Changing a minibinder against a putative glycolipid-binding protein

The target was a putative glycolipid-binding domain-containing protein from Microbacteriaceae.

Target sequence: MLEASWRDEETGAVERLRVTTGLEVRASSVIQGGEGAIRYELVLGADWTTRSLELESTAGGTLHVSSDGQGGWEVDGQTRPDLAEAVDLDLAATPFTNTLPIQRLGGALAEGEQLELVVAWVDPSSLELHPDRQVYTRLGPQRWRFASPDSGFERDLEVDEHGLVLDYPGLFTRIGG

Starting binder sequence: GRKEEVEKEDKENVEKFREILKEKIEEMREAGLSPEEAEKEANIGAHPGRSKFKAVADELLAQ

Folding the sequences together gives this model.
Amino acid sequence: MLEASWRDEETGAVERLRVTTGLEVRASSVIQGGEGAIRYELVLGADWTTRSLELESTAGGTLHVSSDGQGGWEVDGQTRPDLAEAVDLDLAATPFTNTLPIQRLGGALAEGEQLELVVAWVDPSSLELHPDRQVYTRLGPQRWRFASPDSGFERDLEVDEHGLVLDYPGLFTRIGG
Amino acid sequence: GRKEEVEKEDKENVEKFREILKEKIEEMREAGLSPEEAEKEANIGAHPGRSKFKAVADELLAQ
Repeated sequence: MLEASWRDEETGAVERLRVTTGLEVRASSVIQGGEGAIRYELVLGADWTTRSLELESTAGGTLHVSSDGQGGWEVDGQTRPDLAEAVDLDLAATPFTNTLPIQRLGGALAEGEQLELVVAWVDPSSLELHPDRQVYTRLGPQRWRFASPDSGFERDLEVDEHGLVLDYPGLFTRIGG
Repeated sequence: GRKEEVEKEDKENVEKFREILKEKIEEMREAGLSPEEAEKEANIGAHPGRSKFKAVADELLAQ
């Protein structure tokens, strides 16, 4: 059992996450205190590939996503070939999904090496999904540079030994777990 | 200190985002999309949840 809590520094929302690992990785979370509440359950393969998301939001309603872990995506029952390059889901309301590519691919990277990938990015307001190009650069044992080049966004993250965010400067602060 | 460094990075990220979004909007308009369609399509992939990014996106998409 892994646990983490974060404060969203822009909204003041607090997340409480629980993760179990084994034959699958299962993450259950509640985010509340900003302008509403989000509850999600994210199921990953033992290799940290995304398999399903169940999400409920007071602002955007419900979302059901499934994936075969190799670019086959369905969103609310609809096949999404535009997401075919993506393996990882990205929920913008939480830093947890930054852990997904770090755990899936990051163990093989030397300092200075990069992961260039496409994620299935979930808009927290509309619950619409888009592909998003992202780059993760390993800066050290517990430090990663995250970039979304199409938005010009870049930030250096601190993570714990499980790849869970400790500090996402200006956006999320670890407050528990 | 750390707060000043974060504020500087945020300003730089917002400036980059503004330039990228403007360029995407112009590309869509040159491809023959209506102004409304171009603005809507160009918002795809914008990094969310950051009040400064949201303000810039709202400004550019309303034009």

Every structure and outcome here reflects a computed view of the interface, and none was measured in a laboratory.

The first mutant, R2→H in helix 1 of the binder, left predicted affinity about the same. Arginine had formed a salt bridge with target D167, whereas histidine rested against target P169, and binder S51 gained a hydrogen bond to target E10. The salt bridge therefore seemed replaceable. The starting sequence remained the working design.

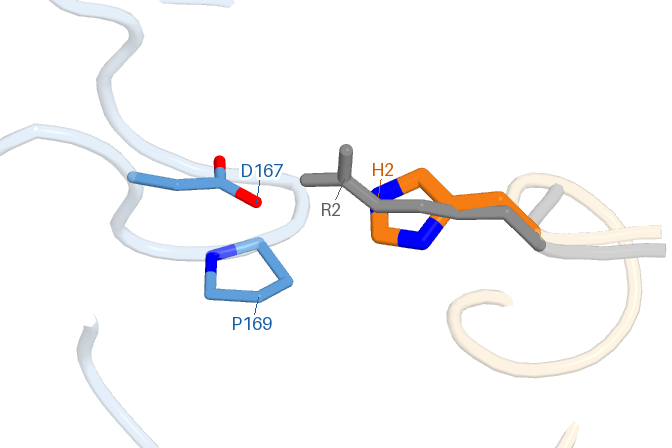
R2→H beside target D167 and P169, with the old side chain gray, the new one orange and target residues blue. Throughout, dashed lines are the polar contacts of just the one model drawn; a bond that most other predictions lack is treated as absent in the text.

E41→H, in helix 2, was computed to be favorable. Neither side chain made a lasting contact with the target, so the contacts offered no direct explanation, although binder P48 now lay against target L171. This mutant became the working design.

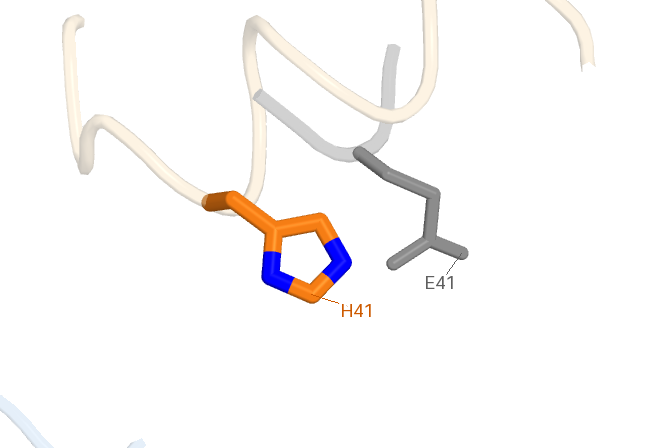
E41→H, with the old binder laid onto the new pose and no target residue near enough to draw.

With R2→A + K16→R + P48→M, predicted affinity was far lower, and the binder could not be placed reliably. R2 had only grazed the target and K16 had touched target G152, but P48 in helix 2 had nestled against target F153, Y168 and L171. A compact proline may have suited that hydrophobic patch better than a flexible methionine, though the change was not tested alone.

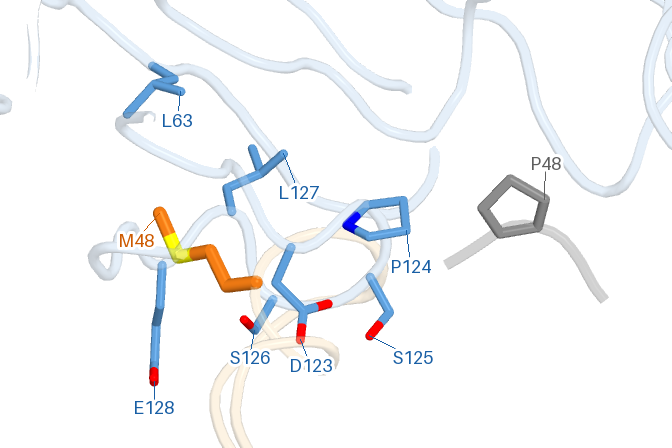
P48→M laid onto the earlier pose, near target D123, P124 and S125.

K16→R by itself, in helix 1, was computed to be neutral. Where lysine had leaned on target G152, arginine hydrogen-bonded to that residue's backbone and formed a salt bridge with target E154. Binder H47 meanwhile lost its packing against target S148, possibly offsetting the gain. The change was not kept.

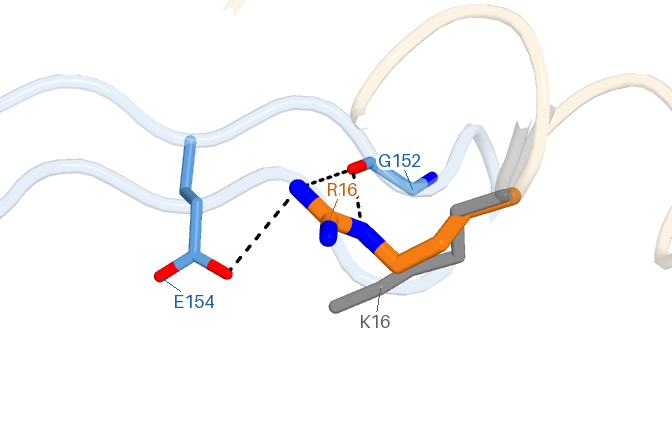
K16→R with target G152 and E154.

H47→L + G49→K + F53→N was computed to be strongly unfavorable, with no dependable complex. In helix 2, H47 had contacted target F146, S148 and F153 and hydrogen-bonded to S148, while G49 had skimmed target E10 and L171. In helix 3, F53 had covered target S151 and F153. Removing both rings from around target F153 was a plausible cause.

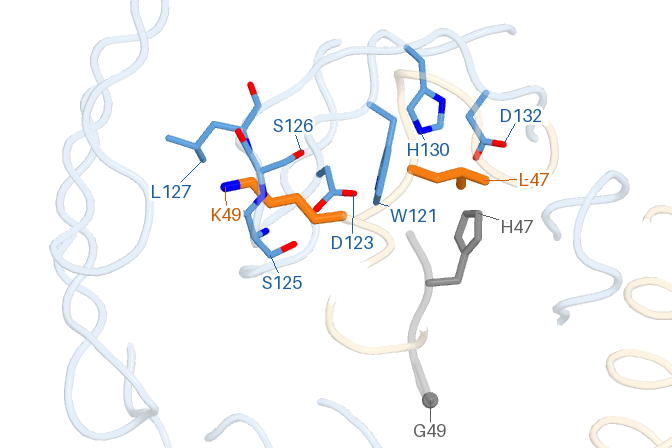
H47→L + G49→K laid onto the earlier pose, near target W121, D123 and H130.

Predicted affinity fell steeply for V6→L + N13→R + F53→Q, whose position on the target was uncertain. In helix 1, V6 had sat against target P169, and N13 had touched target F153 while hydrogen-bonding to the backbone of target E154. A long arginine might not reproduce that close fit, but any of the three changes could have contributed.

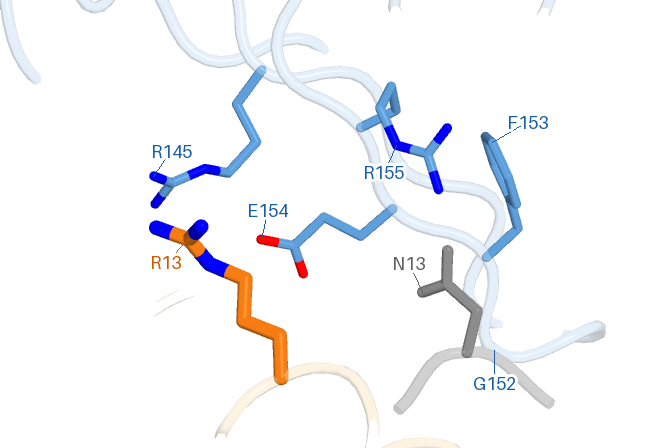
N13→R laid onto the earlier pose, near target F153, E154 and R155.

G49→M made little difference to predicted affinity. Glycine had scarcely reached target E10 and L171, whereas methionine extended to target F153. Binder H47 again stopped packing against target S148, so one contact may simply have been traded for another. The working design kept glycine.

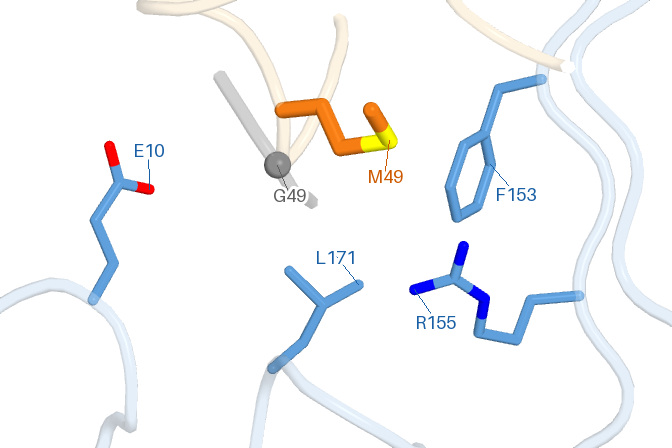
G49→M with target E10, F153, R155 and L171.

The mutant F17→M + S51→V + F53→Q had much lower predicted affinity and no convincing placement. Both phenylalanines, F17 in helix 1 and F53 in helix 3, had pressed on target S151, with F53 also meeting target F153. S51 had only brushed target E10. Losing the aromatic side chains seemed the likelier cause, although the effects were not separated.

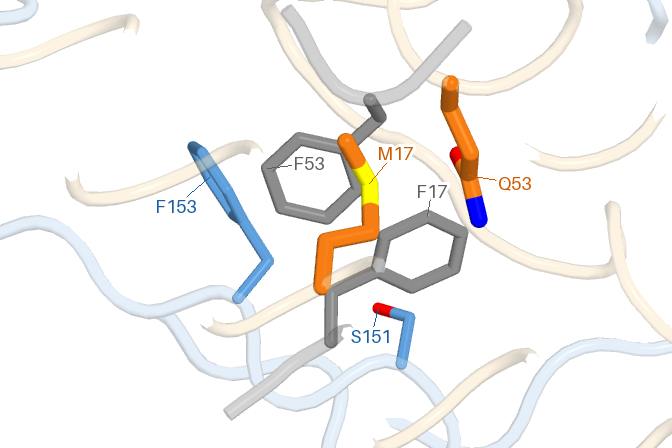
F17→M + F53→Q with target S151 and F153.

E9→D, in helix 1, was computed to be highly unfavorable. Glutamate had lain along target R155 and formed a salt bridge with it, while the mutant gave no trustworthy complex. Aspartate has the same charge but is one methylene shorter, which suggested that reach mattered here.

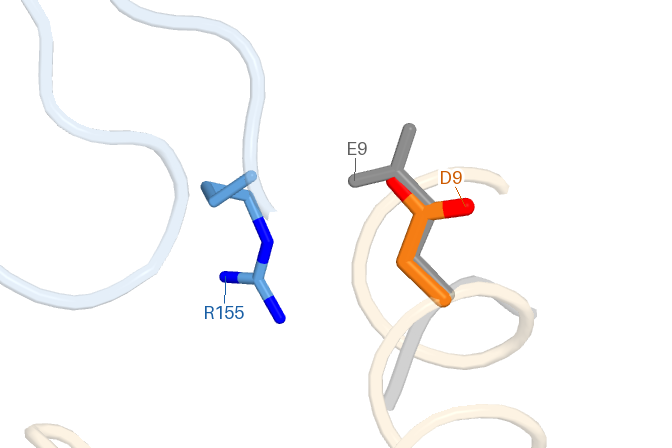
E9→D with target R155.

For I20→V + G49→K + F53→K, predicted affinity was far lower, and the new contacts could not be established. I20 in helix 1 had rested on target D150 and S151. The changes shortened that side chain, added a charge at the marginal position 49, and replaced the ring beside target F153 with another charge. Poorer packing was a reasonable inference.

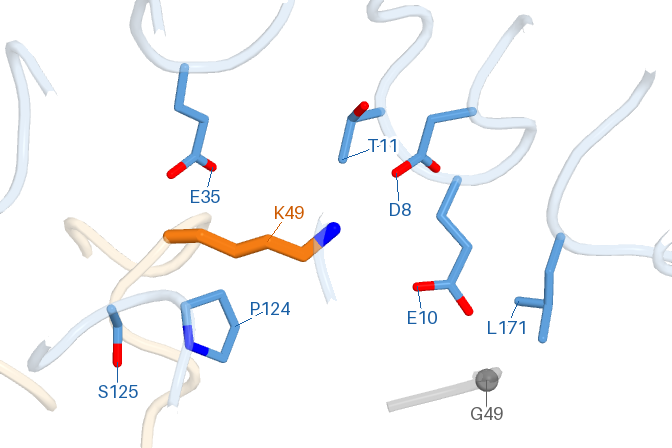
G49→K laid onto the earlier pose, near target D8, E10 and L171.

I20→L sharply lowered predicted affinity. The contacts with target D150 and S151 gave way to an uncertain arrangement. Leucine matches isoleucine in size and is similarly hydrophobic, but it branches farther from the backbone, so this position appeared sensitive to shape.

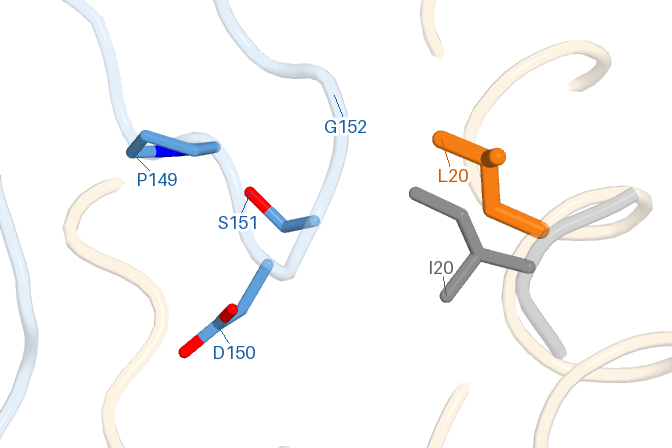
I20→L with target P149, D150, S151 and G152.

A46→S + R50→Q + F53→Y left predicted affinity essentially level. In helix 2, A46 had touched target W121 and hydrogen-bonded to it through the backbone, whereas serine met target D132. In the following loop, R50 had formed salt bridges with target D8 and E10, while glutamine hardly reached E10. Tyrosine stayed loosely beside target S151 and F153, and binder H47 lost its packing on target S148. Retaining an aromatic ring at position 53 may have made the set tolerable, but it was not adopted.

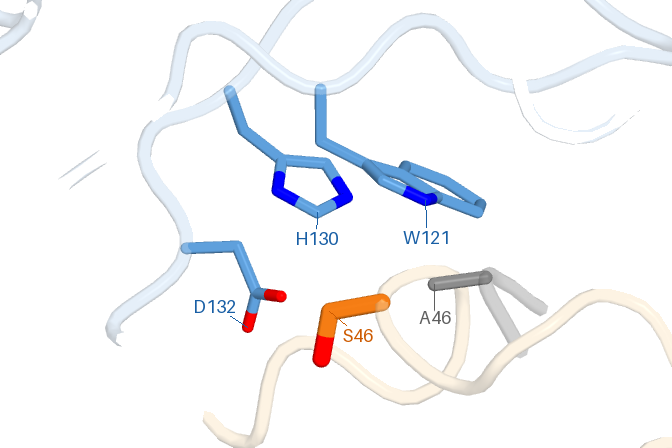
A46→S with target W121, H130 and D132.

V6→H + H47→I + P48→F was computed to be very unfavorable, leaving the binding mode unresolved. The changes replaced the valine on target P169, the histidine bonded to target S148, and the proline against target F153, Y168 and L171. Phenylalanine may have crowded the proline's site, though its share of the loss was unknown.

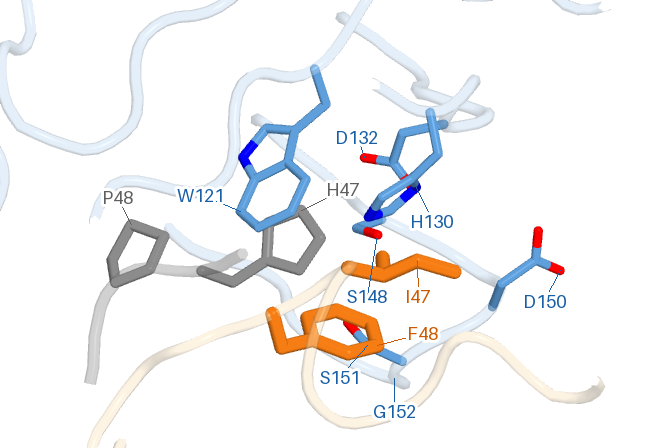
H47→I + P48→F laid onto the earlier pose, near target W121, H130 and S148.

After E9→Q, predicted affinity was about unchanged. Glutamine gave up the salt bridge but still lay along target R155, hydrogen-bonding to it and to the backbone of target E154. Taken with the aspartate mutant, this implied that length mattered more than charge at position 9. The working design retained E9.

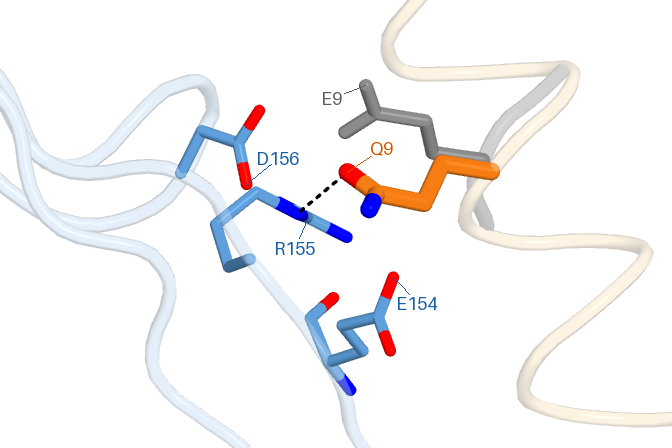
E9→Q with target E154, R155 and D156.

R2→K + E9→M + D10→S, all in helix 1, brought a large drop in predicted affinity and no reliable complex. R2 had been peripheral, but E9 and D10 had both formed salt bridges with target R155. Methionine cannot hydrogen-bond as glutamine does, and serine is short and uncharged, so that arginine was probably left without adequate partners.

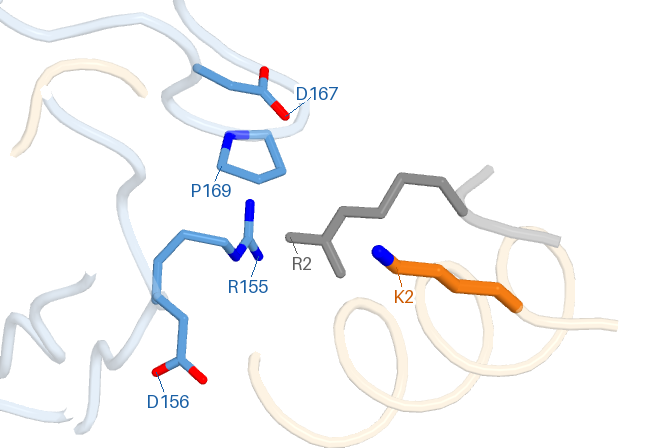
R2→K laid onto the earlier pose, near target D167 and P169.

N13→V was computed to be strongly unfavorable, and the binder had no well-defined position. Asparagine had combined contact with target F153 and a hydrogen bond to the backbone of target E154. Valine's side chain cannot make that bond and is poorly suited to helices, either of which could have explained the loss.

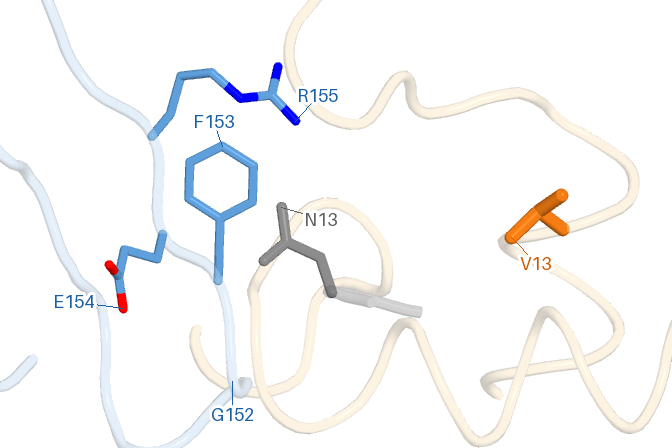
N13→V laid onto the earlier pose, near target G152, F153 and E154.

With K16→R + G45→M + H47→W, predicted affinity was far higher. R16 hydrogen-bonded to the backbone of target G152. In helix 2, position 45 exchanged faint contacts with target W121 and P124 for equally faint ones with target D150 and S151. W47 lay against target W121, leaving the histidine's site at target F146, S148 and F153.

The surrounding interface shifted too. Binder K40 gained a salt bridge with target E128, and binder P48 and R50 gained packing against target S148 and E10, respectively. Binder E9, P48 and F53 lost their respective packing against target R155, L171 and S151. Contact between two broad tryptophan rings was an attractive explanation, and K16→R had been neutral alone, but no mutant isolated M45 or W47. All three changes entered the working design.

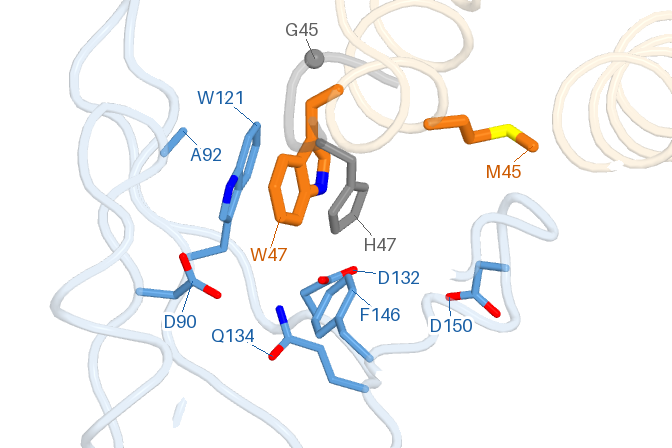
G45→M + H47→W with target W121, D132, F146 and D150.

F53→V, made on that new working design, was computed to be highly unfavorable. Phenylalanine had rested against target F153, and with valine no credible complex emerged. A small branched side chain probably could not replace the ring, in keeping with the losses in earlier mutants that carried asparagine, glutamine or lysine here. F53 was retained.

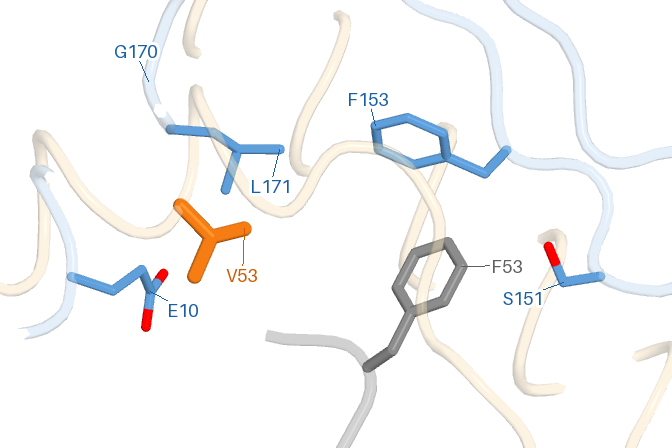
F53→V laid onto the earlier pose, near target S151, F153 and L171.

The best design overall carried K16→R + E41→H + G45→M + H47→W. Its interface was modelled with confidence, and its predicted affinity was far higher than that of the starting binder.

Final binder sequence: GRKEEVEKEDKENVERFREILKEKIEEMREAGLSPEEAEKHANIMAWPGRSKFKAVADELLAQ

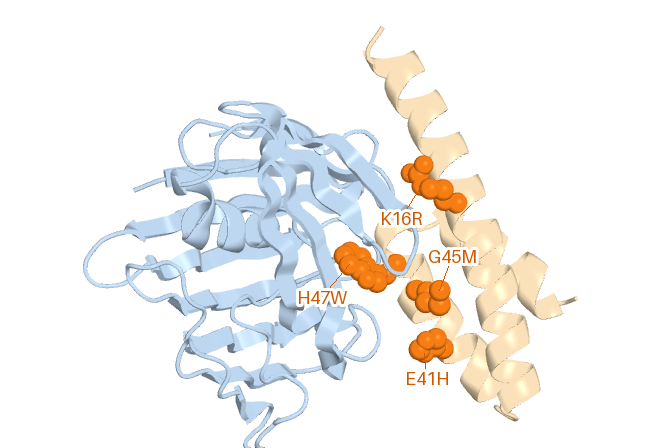
The final complex, with the target pale blue, the binder pale orange and the side chains that differ from the start as orange spheres.

The predictions favored a binder that gripped the target's stretch from S151 to R155. On helix 1, this meant E9 and D10 facing target R155, with glutamine acceptable at position 9, and N13 bonding to the backbone of target E154. Hydrophobic F17 and I20 covered target S151, while compact P48 and an aromatic residue at position 53 met target F153. The largest predicted gain came from the combination that set binder W47 against target W121, and H41 helped for reasons that remained unclear. Binder positions 2, 16, 46, 49 and 50 each tolerated a substitution.

The predictions argued most clearly against shortening binder E9, replacing the amide of N13 with a branched nonpolar group, moving the branch of I20, or removing the ring of F53. On the weaker evidence of combined changes, they also discouraged bulky residues at position 48, aliphatic residues at position 47, and the loss of both acidic partners of target R155.